The target was a bacterial DUF3568 family protein.

Target sequence: MPKKTFIALALLSVLVTATGCDTSLQVGDKVMGIQSGSFFFTDGTLRTQYKGASFDKTWEACEKTLKDMKALNIVKQKKISSGTMEAVMEGENVTITVEYVERDLTMVAVRIGVSGNNFASSLVHKKVKENLMKR

Starting binder sequence: SPEQDKIEELVKEFQELAKEKGLAGSKEVSIDKDNKLLQKDNEDGKFHALDLNDDSEKKKAISILKIAIKALQ

All structures and binding effects described here are model predictions, and experiments might show otherwise.

The first mutant, E43->I, altered a binder loop residue that lay against target F40 and F41 and hydrogen-bonded to the F41 backbone. Swapped into the starting design, which served as the current lead, the change did not appreciably alter predicted binding. The isoleucine rested on target F39 instead, so a nonpolar contact may have offset the lost hydrogen bond. The change was not kept.

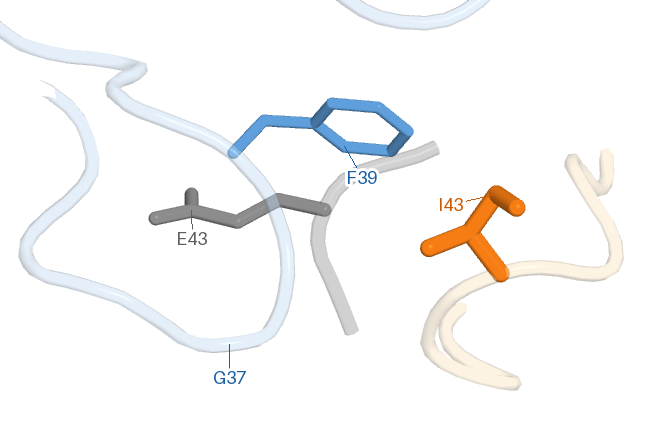
E43->I near target G37 and F39, with the old binder overlaid on the new pose and the old side chain in gray, the new one in orange and target residues in blue. Dashes in these pictures mark polar contacts in a single prediction; the description keeps to bonds found in a majority of the models.

I67->H replaced a residue of the binder's second helix that nestled among target M89, E90, E92 and I112. Introducing it lowered predicted binding sharply. No reliable pose emerged, so the histidine's contacts could not be assigned. A flat, polar ring is probably a poor substitute for a branched aliphatic side chain beside methionine and isoleucine.

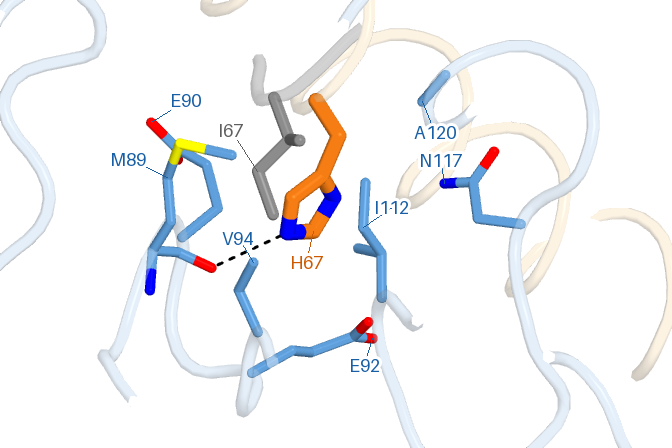
I67->H among target M89, E90, E92 and I112.

L23->Y + Q39->I + D41->I affected a loop leucine touching target K126 and two residues of the binder's second strand. Q39 hydrogen-bonded to target N117 and lay on F119, while D41 hydrogen-bonded to N118. This mutant was likely a much poorer binder than the current lead. Y23 and I39 retained the contacts with K126 and F119, but I41 only grazed N118, and both hydrogen bonds disappeared. Their loss may have contributed, although no single change could be blamed.

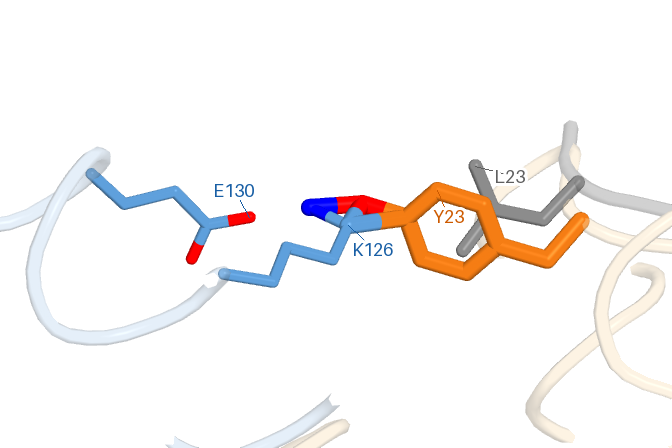
L23->Y beside target K126 and E130.

K66->R + K70->E + L72->E lay in the second helix. Binder K66 touched target E90, binder K70 contacted M69 and formed a salt bridge with E90, and L72 skimmed L123. Predicted binding under these changes was impaired. R66 stayed against E90, while E70 paired with the target's own K70 and E72 with target K126. Two new salt bridges thus brought no net benefit, perhaps because the bridge to E90 was lost and an acid now stood near that glutamate.

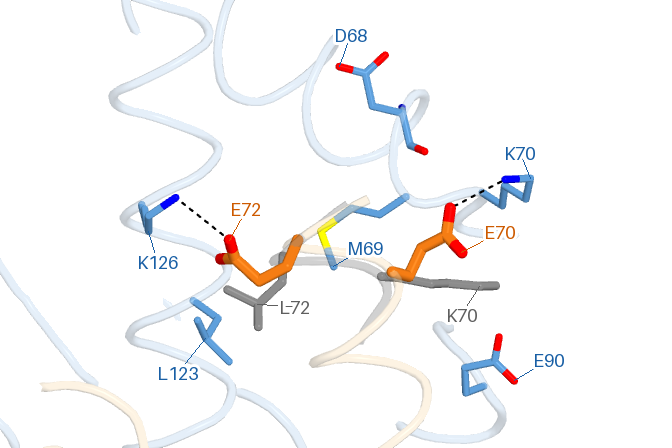
K70->E and L72->E with target M69, K70, E90, L123 and K126.

Q39->D + N42->D + I67->V involved the glutamine bonded to target N117, a loop asparagine touching S122, and the isoleucine seated among M89, E90, E92 and I112. In the model, the binder bearing these changes fell far short of the current lead. D39 lacked the N117 hydrogen bond, D42 made no lasting contact, and V67 reached only M89 and E90. The shorter valine may have underfilled its site, but its effect was inseparable from that of the two added acids.

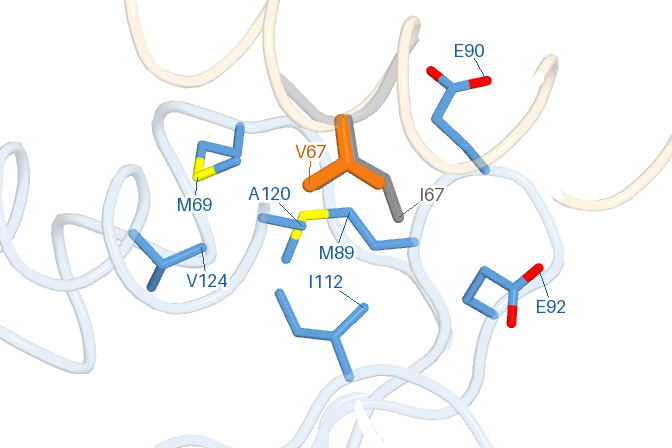
I67->V near target M89, E90, E92 and I112.

I64->R changed a second-helix residue that lay against target N117, F119 and A120. When this mutant was set against the current lead, its predicted binding was far inferior. The arginine formed a salt bridge with target E92 and a hydrogen bond to the G116 backbone, but left F119 and A120. Binder S63 also exchanged its bond to the E90 backbone for one to E92. The added polar contacts apparently could not replace a compact hydrophobic side chain at the start of the target helix.

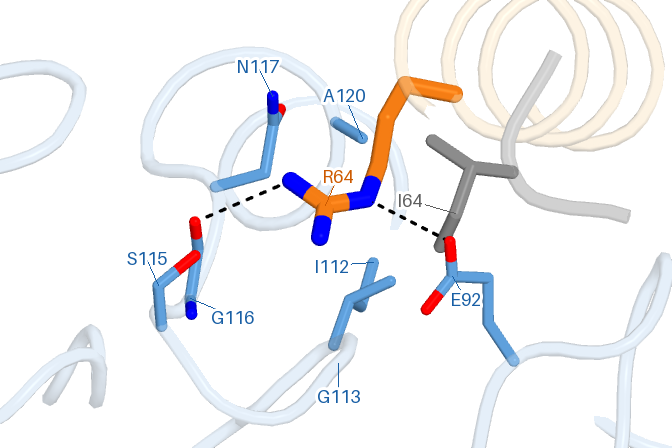
I64->R with target E92, G116, N117 and A120.

E28->D + K40->H + E43->I combined changes to two strand residues that only brushed target F119 with the earlier replacement of the glutamate touching F40 and F41. Placed in the current lead, they made little difference to computed binding and were not retained. D28 and H40 remained marginal to F119, and I43 again settled on target F39. These peripheral positions seemed to tolerate the substitutions.

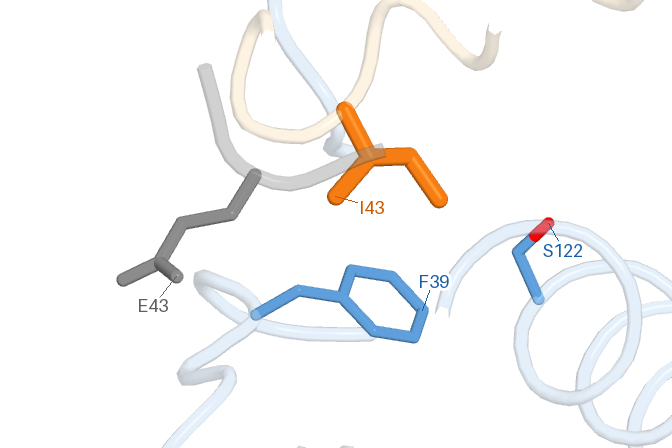
E43->I near target F39 and S122, with the old binder overlaid on the new pose.

D41->V replaced the second-strand aspartate that touched and hydrogen-bonded to target N118. Introducing it raised predicted binding, and this mutant became the current lead. The valine stayed against N118 without the hydrogen bond, and binder N42 gained a contact with target F39. Valine suits a strand, and removing a charge may have made this surface easier to bury. The result also suggested that losing the N118 bond was not what had harmed the earlier mutant containing D41->I.

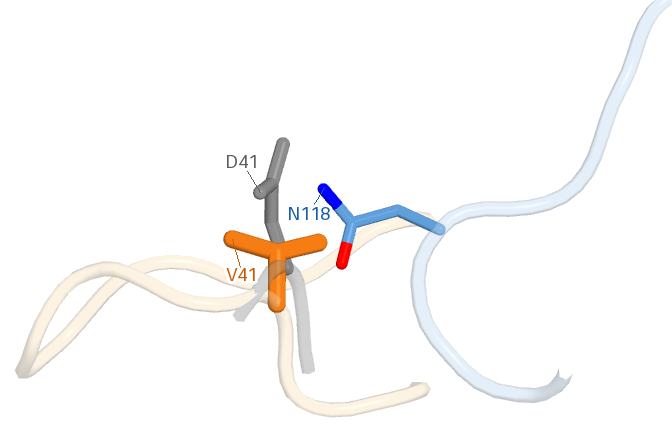
D41->V beside target N118.

K40->W altered the adjacent strand residue, which had only glancing contact with target N118 and F119. The resulting binder was likely much poorer than the current lead. The tryptophan lay on F119 and hydrogen-bonded to N118, but binder Q39 lost both N117 and F119, and V41 lost N118. Since histidine had been tolerated here within an earlier mutant, the larger ring system probably crowded its neighbors off the target.

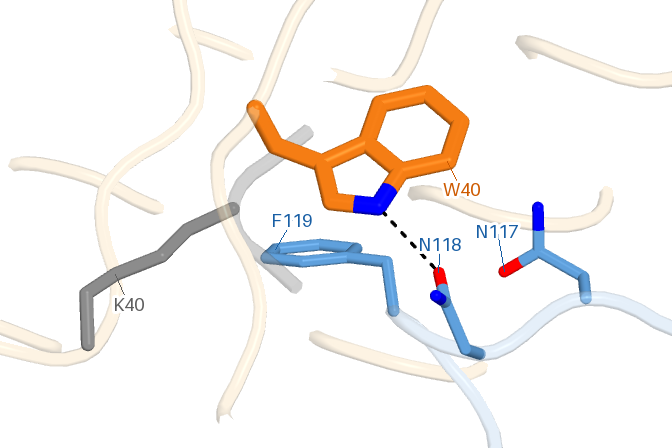
K40->W with target N117, N118 and F119.

L72->R changed the leucine near the binder's C-terminus that lightly touched target L123. Predicted binding was impaired. The arginine brought a positive charge close to target K126, and binder N42 lost a backbone hydrogen bond to N118, although binder Q73 gained one to K127. Repulsion was a plausible cause. Yet the earlier mutant with glutamate here had also fared worse, albeit with other changes, so loss of the leucine itself may have mattered.

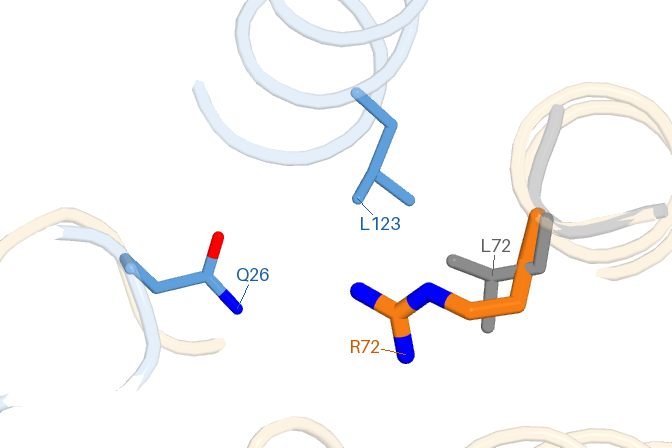
L72->R near target Q26 and L123, with the old binder overlaid on the new pose.

In E28->F + N42->L + K70->F, the original E28 was marginal to target F119, N42 touched F39 and made the backbone bond to N118, and binder K70 touched M69 and paired with E90. The binder bearing these changes was predicted to underperform the current lead. The pose shifted, leaving F28 still marginal and L42 just reaching S122, L123 and K126. F70 lay against target M69 and K70. The added hydrophobic groups apparently gained too little to repay the lost salt bridge and hydrogen bond, though their separate effects were unresolved.

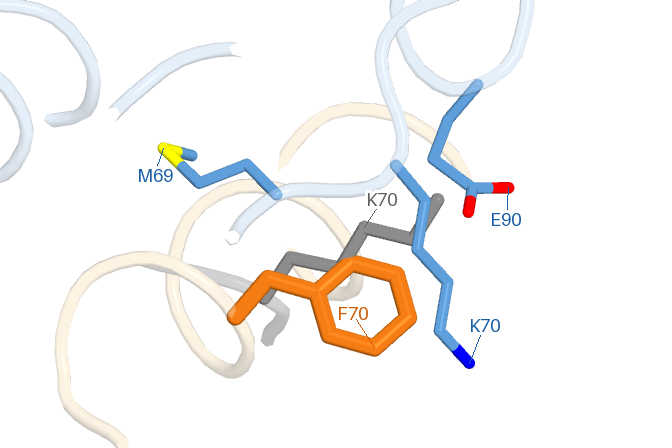
K70->F with target M69, K70 and E90.

K21->R + K27->F + H48->E replaced two lysines without stable target contacts, in the first helix and first strand, and a third-strand histidine that grazed target N117. Set against the current lead, this mutant showed superior predicted binding and took its place, with V41 retained. R21 remained away from the target, but in a shifted pose F27 covered F119, S122, L123 and K126. E48 lay against N117 and N118 and hydrogen-bonded to the backbone of N118 and F119, while V41 moved onto F119 and S122. An aromatic ring suits this largely nonpolar helix face, and a carboxylate suits the free backbone amides at a helix start. Either or both could have produced the gain.

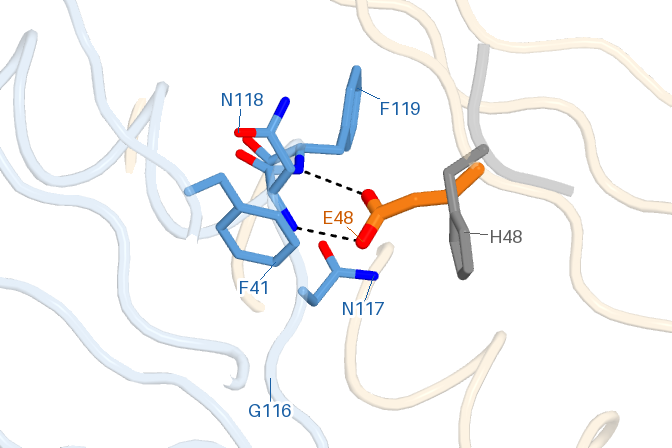
H48->E with target F41, G116, N117, N118 and F119.

F27->D exchanged the newly introduced ring lying across target F119, S122, L123 and K126. Swapped into the current lead, the change impaired predicted binding. The aspartate found no stable partner, and binder L23, V41 and E48 lost contact with K126, S122 and N117, respectively. Like the original lysine, this charged residue failed to engage the helix face. The result supported a contribution from the phenylalanine, without showing how much of the earlier gain it supplied.

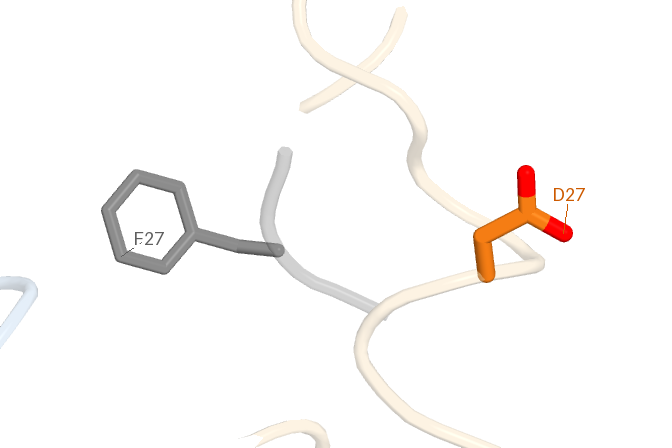
F27->D with the old binder overlaid on the new pose and no target residue near enough to be drawn.

E3->L + S63->A + K70->R involved a first-helix residue away from the interface, a serine that touched target E90 and E92 and bonded to the E90 backbone, and the lysine paired with E90. Introducing them left predicted binding essentially intact, and the current lead stood. L3 made no contact, and A63 retained only E92. R70 preserved the salt bridge and added hydrogen bonds to the backbone of target M69 and K70. Either the serine's bond was dispensable or the arginine compensated for it.

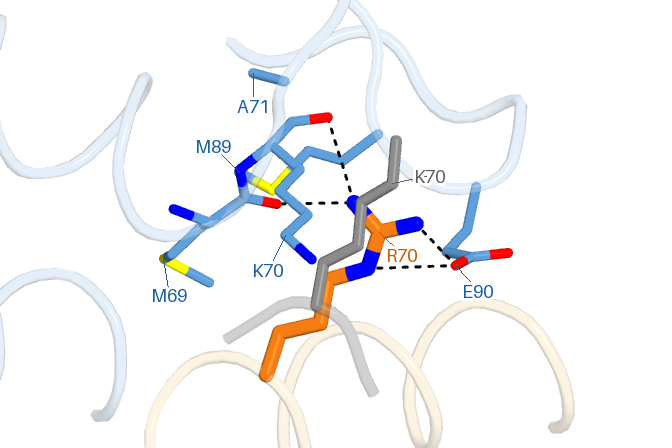
K70->R with target M69, K70 and E90.

F14->Y + Q39->M + A68->S changed three residues that contacted target F119, with F14 in the first helix also touching L123 and Q39 bonding to N117. This mutant was likely on par with the current lead and was not adopted. Y14 and M39 stayed on F119, whereas S68 touched it only lightly. Several contacts disappeared, including the N117 hydrogen bond and that from binder E48 to the F119 backbone. Broadly similar side-chain sizes may have helped, but the contacts did not fully explain the tolerance.

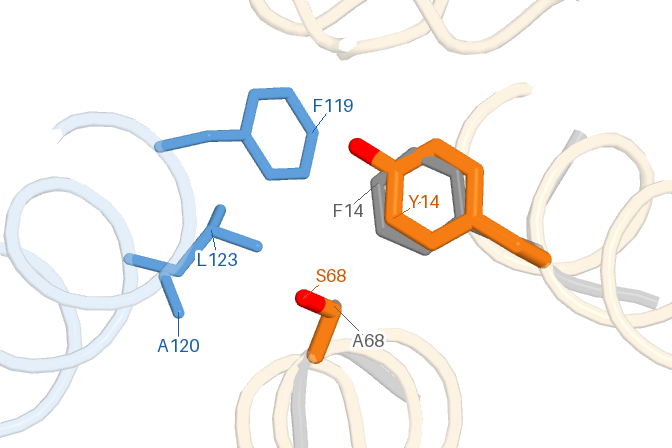
F14->Y and A68->S with target F119, A120 and L123.

F14->A + E28->F + I67->N affected the ring on target F119 and L123, the glutamate at the fringe of F119, and the isoleucine against M89, E90, E92 and I112. Predicted binding was severely impaired, and the model gave no dependable pose. Removing two hydrophobic anchors at once was a likely cause. The result agreed with the other substitutions at position 67, although it did not isolate that change.

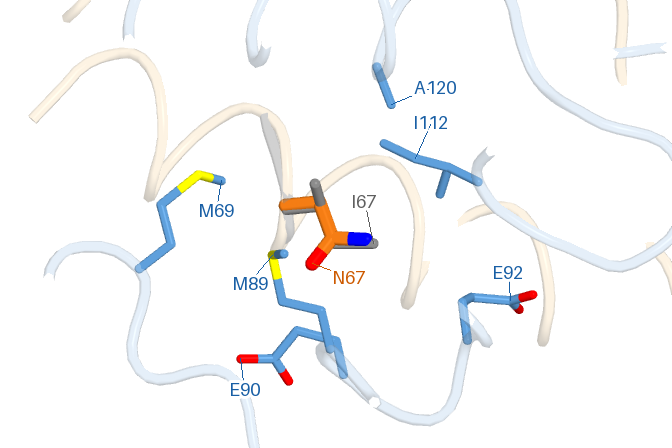
I67->N near target M89, E90, E92 and I112, with the mutant overlaid on the earlier design's pose.

V41->N replaced the strand valine that now lay against target F119 and S122. The binder bearing it was predicted to perform like the current lead, so valine was kept. The asparagine hydrogen-bonded to S122, while binder F27 lost K126 and E48 lost its bond to the F119 backbone. Valine had surpassed aspartate and asparagine now matched valine, which suggested that neutrality mattered more here than hydrophobicity, although the two comparisons used different backgrounds.

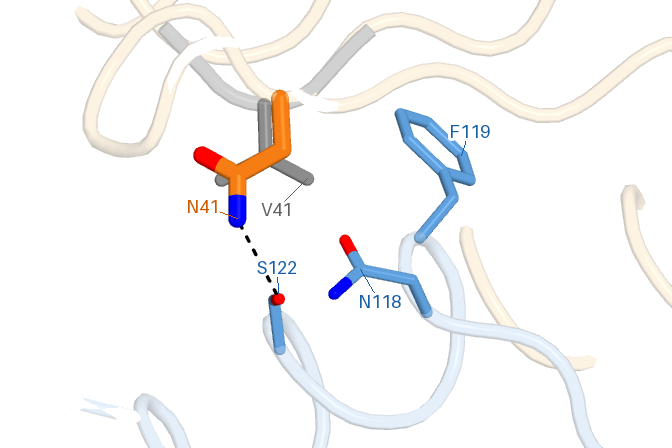
V41->N with target N118, F119 and S122.

The best design overall carried K21->R + K27->F + D41->V + H48->E. It had a confidently modelled interface and better predicted binding than the starting binder.

Final binder sequence: SPEQDKIEELVKEFQELAKERGLAGSFEVSIDKDNKLLQKVNEDGKFEALDLNDDSEKKKAISILKIAIKALQ

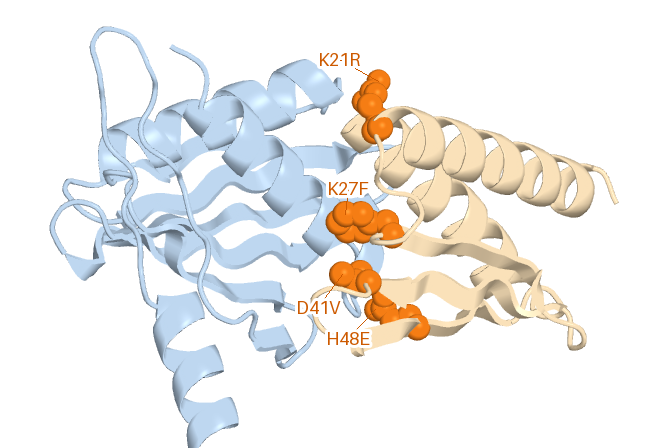
The final complex, with the target in pale blue, the binder in pale orange and the side chains that differ from the start as orange spheres.

The predictions favored nonpolar coverage of the target helix around F119, A120 and L123, supplied by binder F14, F27, V29, I64, A68 and A71. Single changes supported an aromatic residue over an acid at position 27 and isoleucine over arginine at position 64. They also supported isoleucine over histidine at position 67, against target M89 and I112, and every mutant that replaced this residue fared far worse.

Around these anchors, the predictions favored a small neutral residue at binder position 41 and a lysine or arginine at position 70 to pair with target E90. Glutamate at position 48 plausibly suited the backbone of target N118 and F119, but was never tested alone. Position 43 tolerated a nonpolar replacement, and the hydrogen bonds from positions 39 and 63 could be lost in some combinations. The predictions disfavored tryptophan at position 40, arginine at position 72 near target K126, and giving up the hydrophobic anchors, even in exchange for new salt bridges or hydrogen bonds.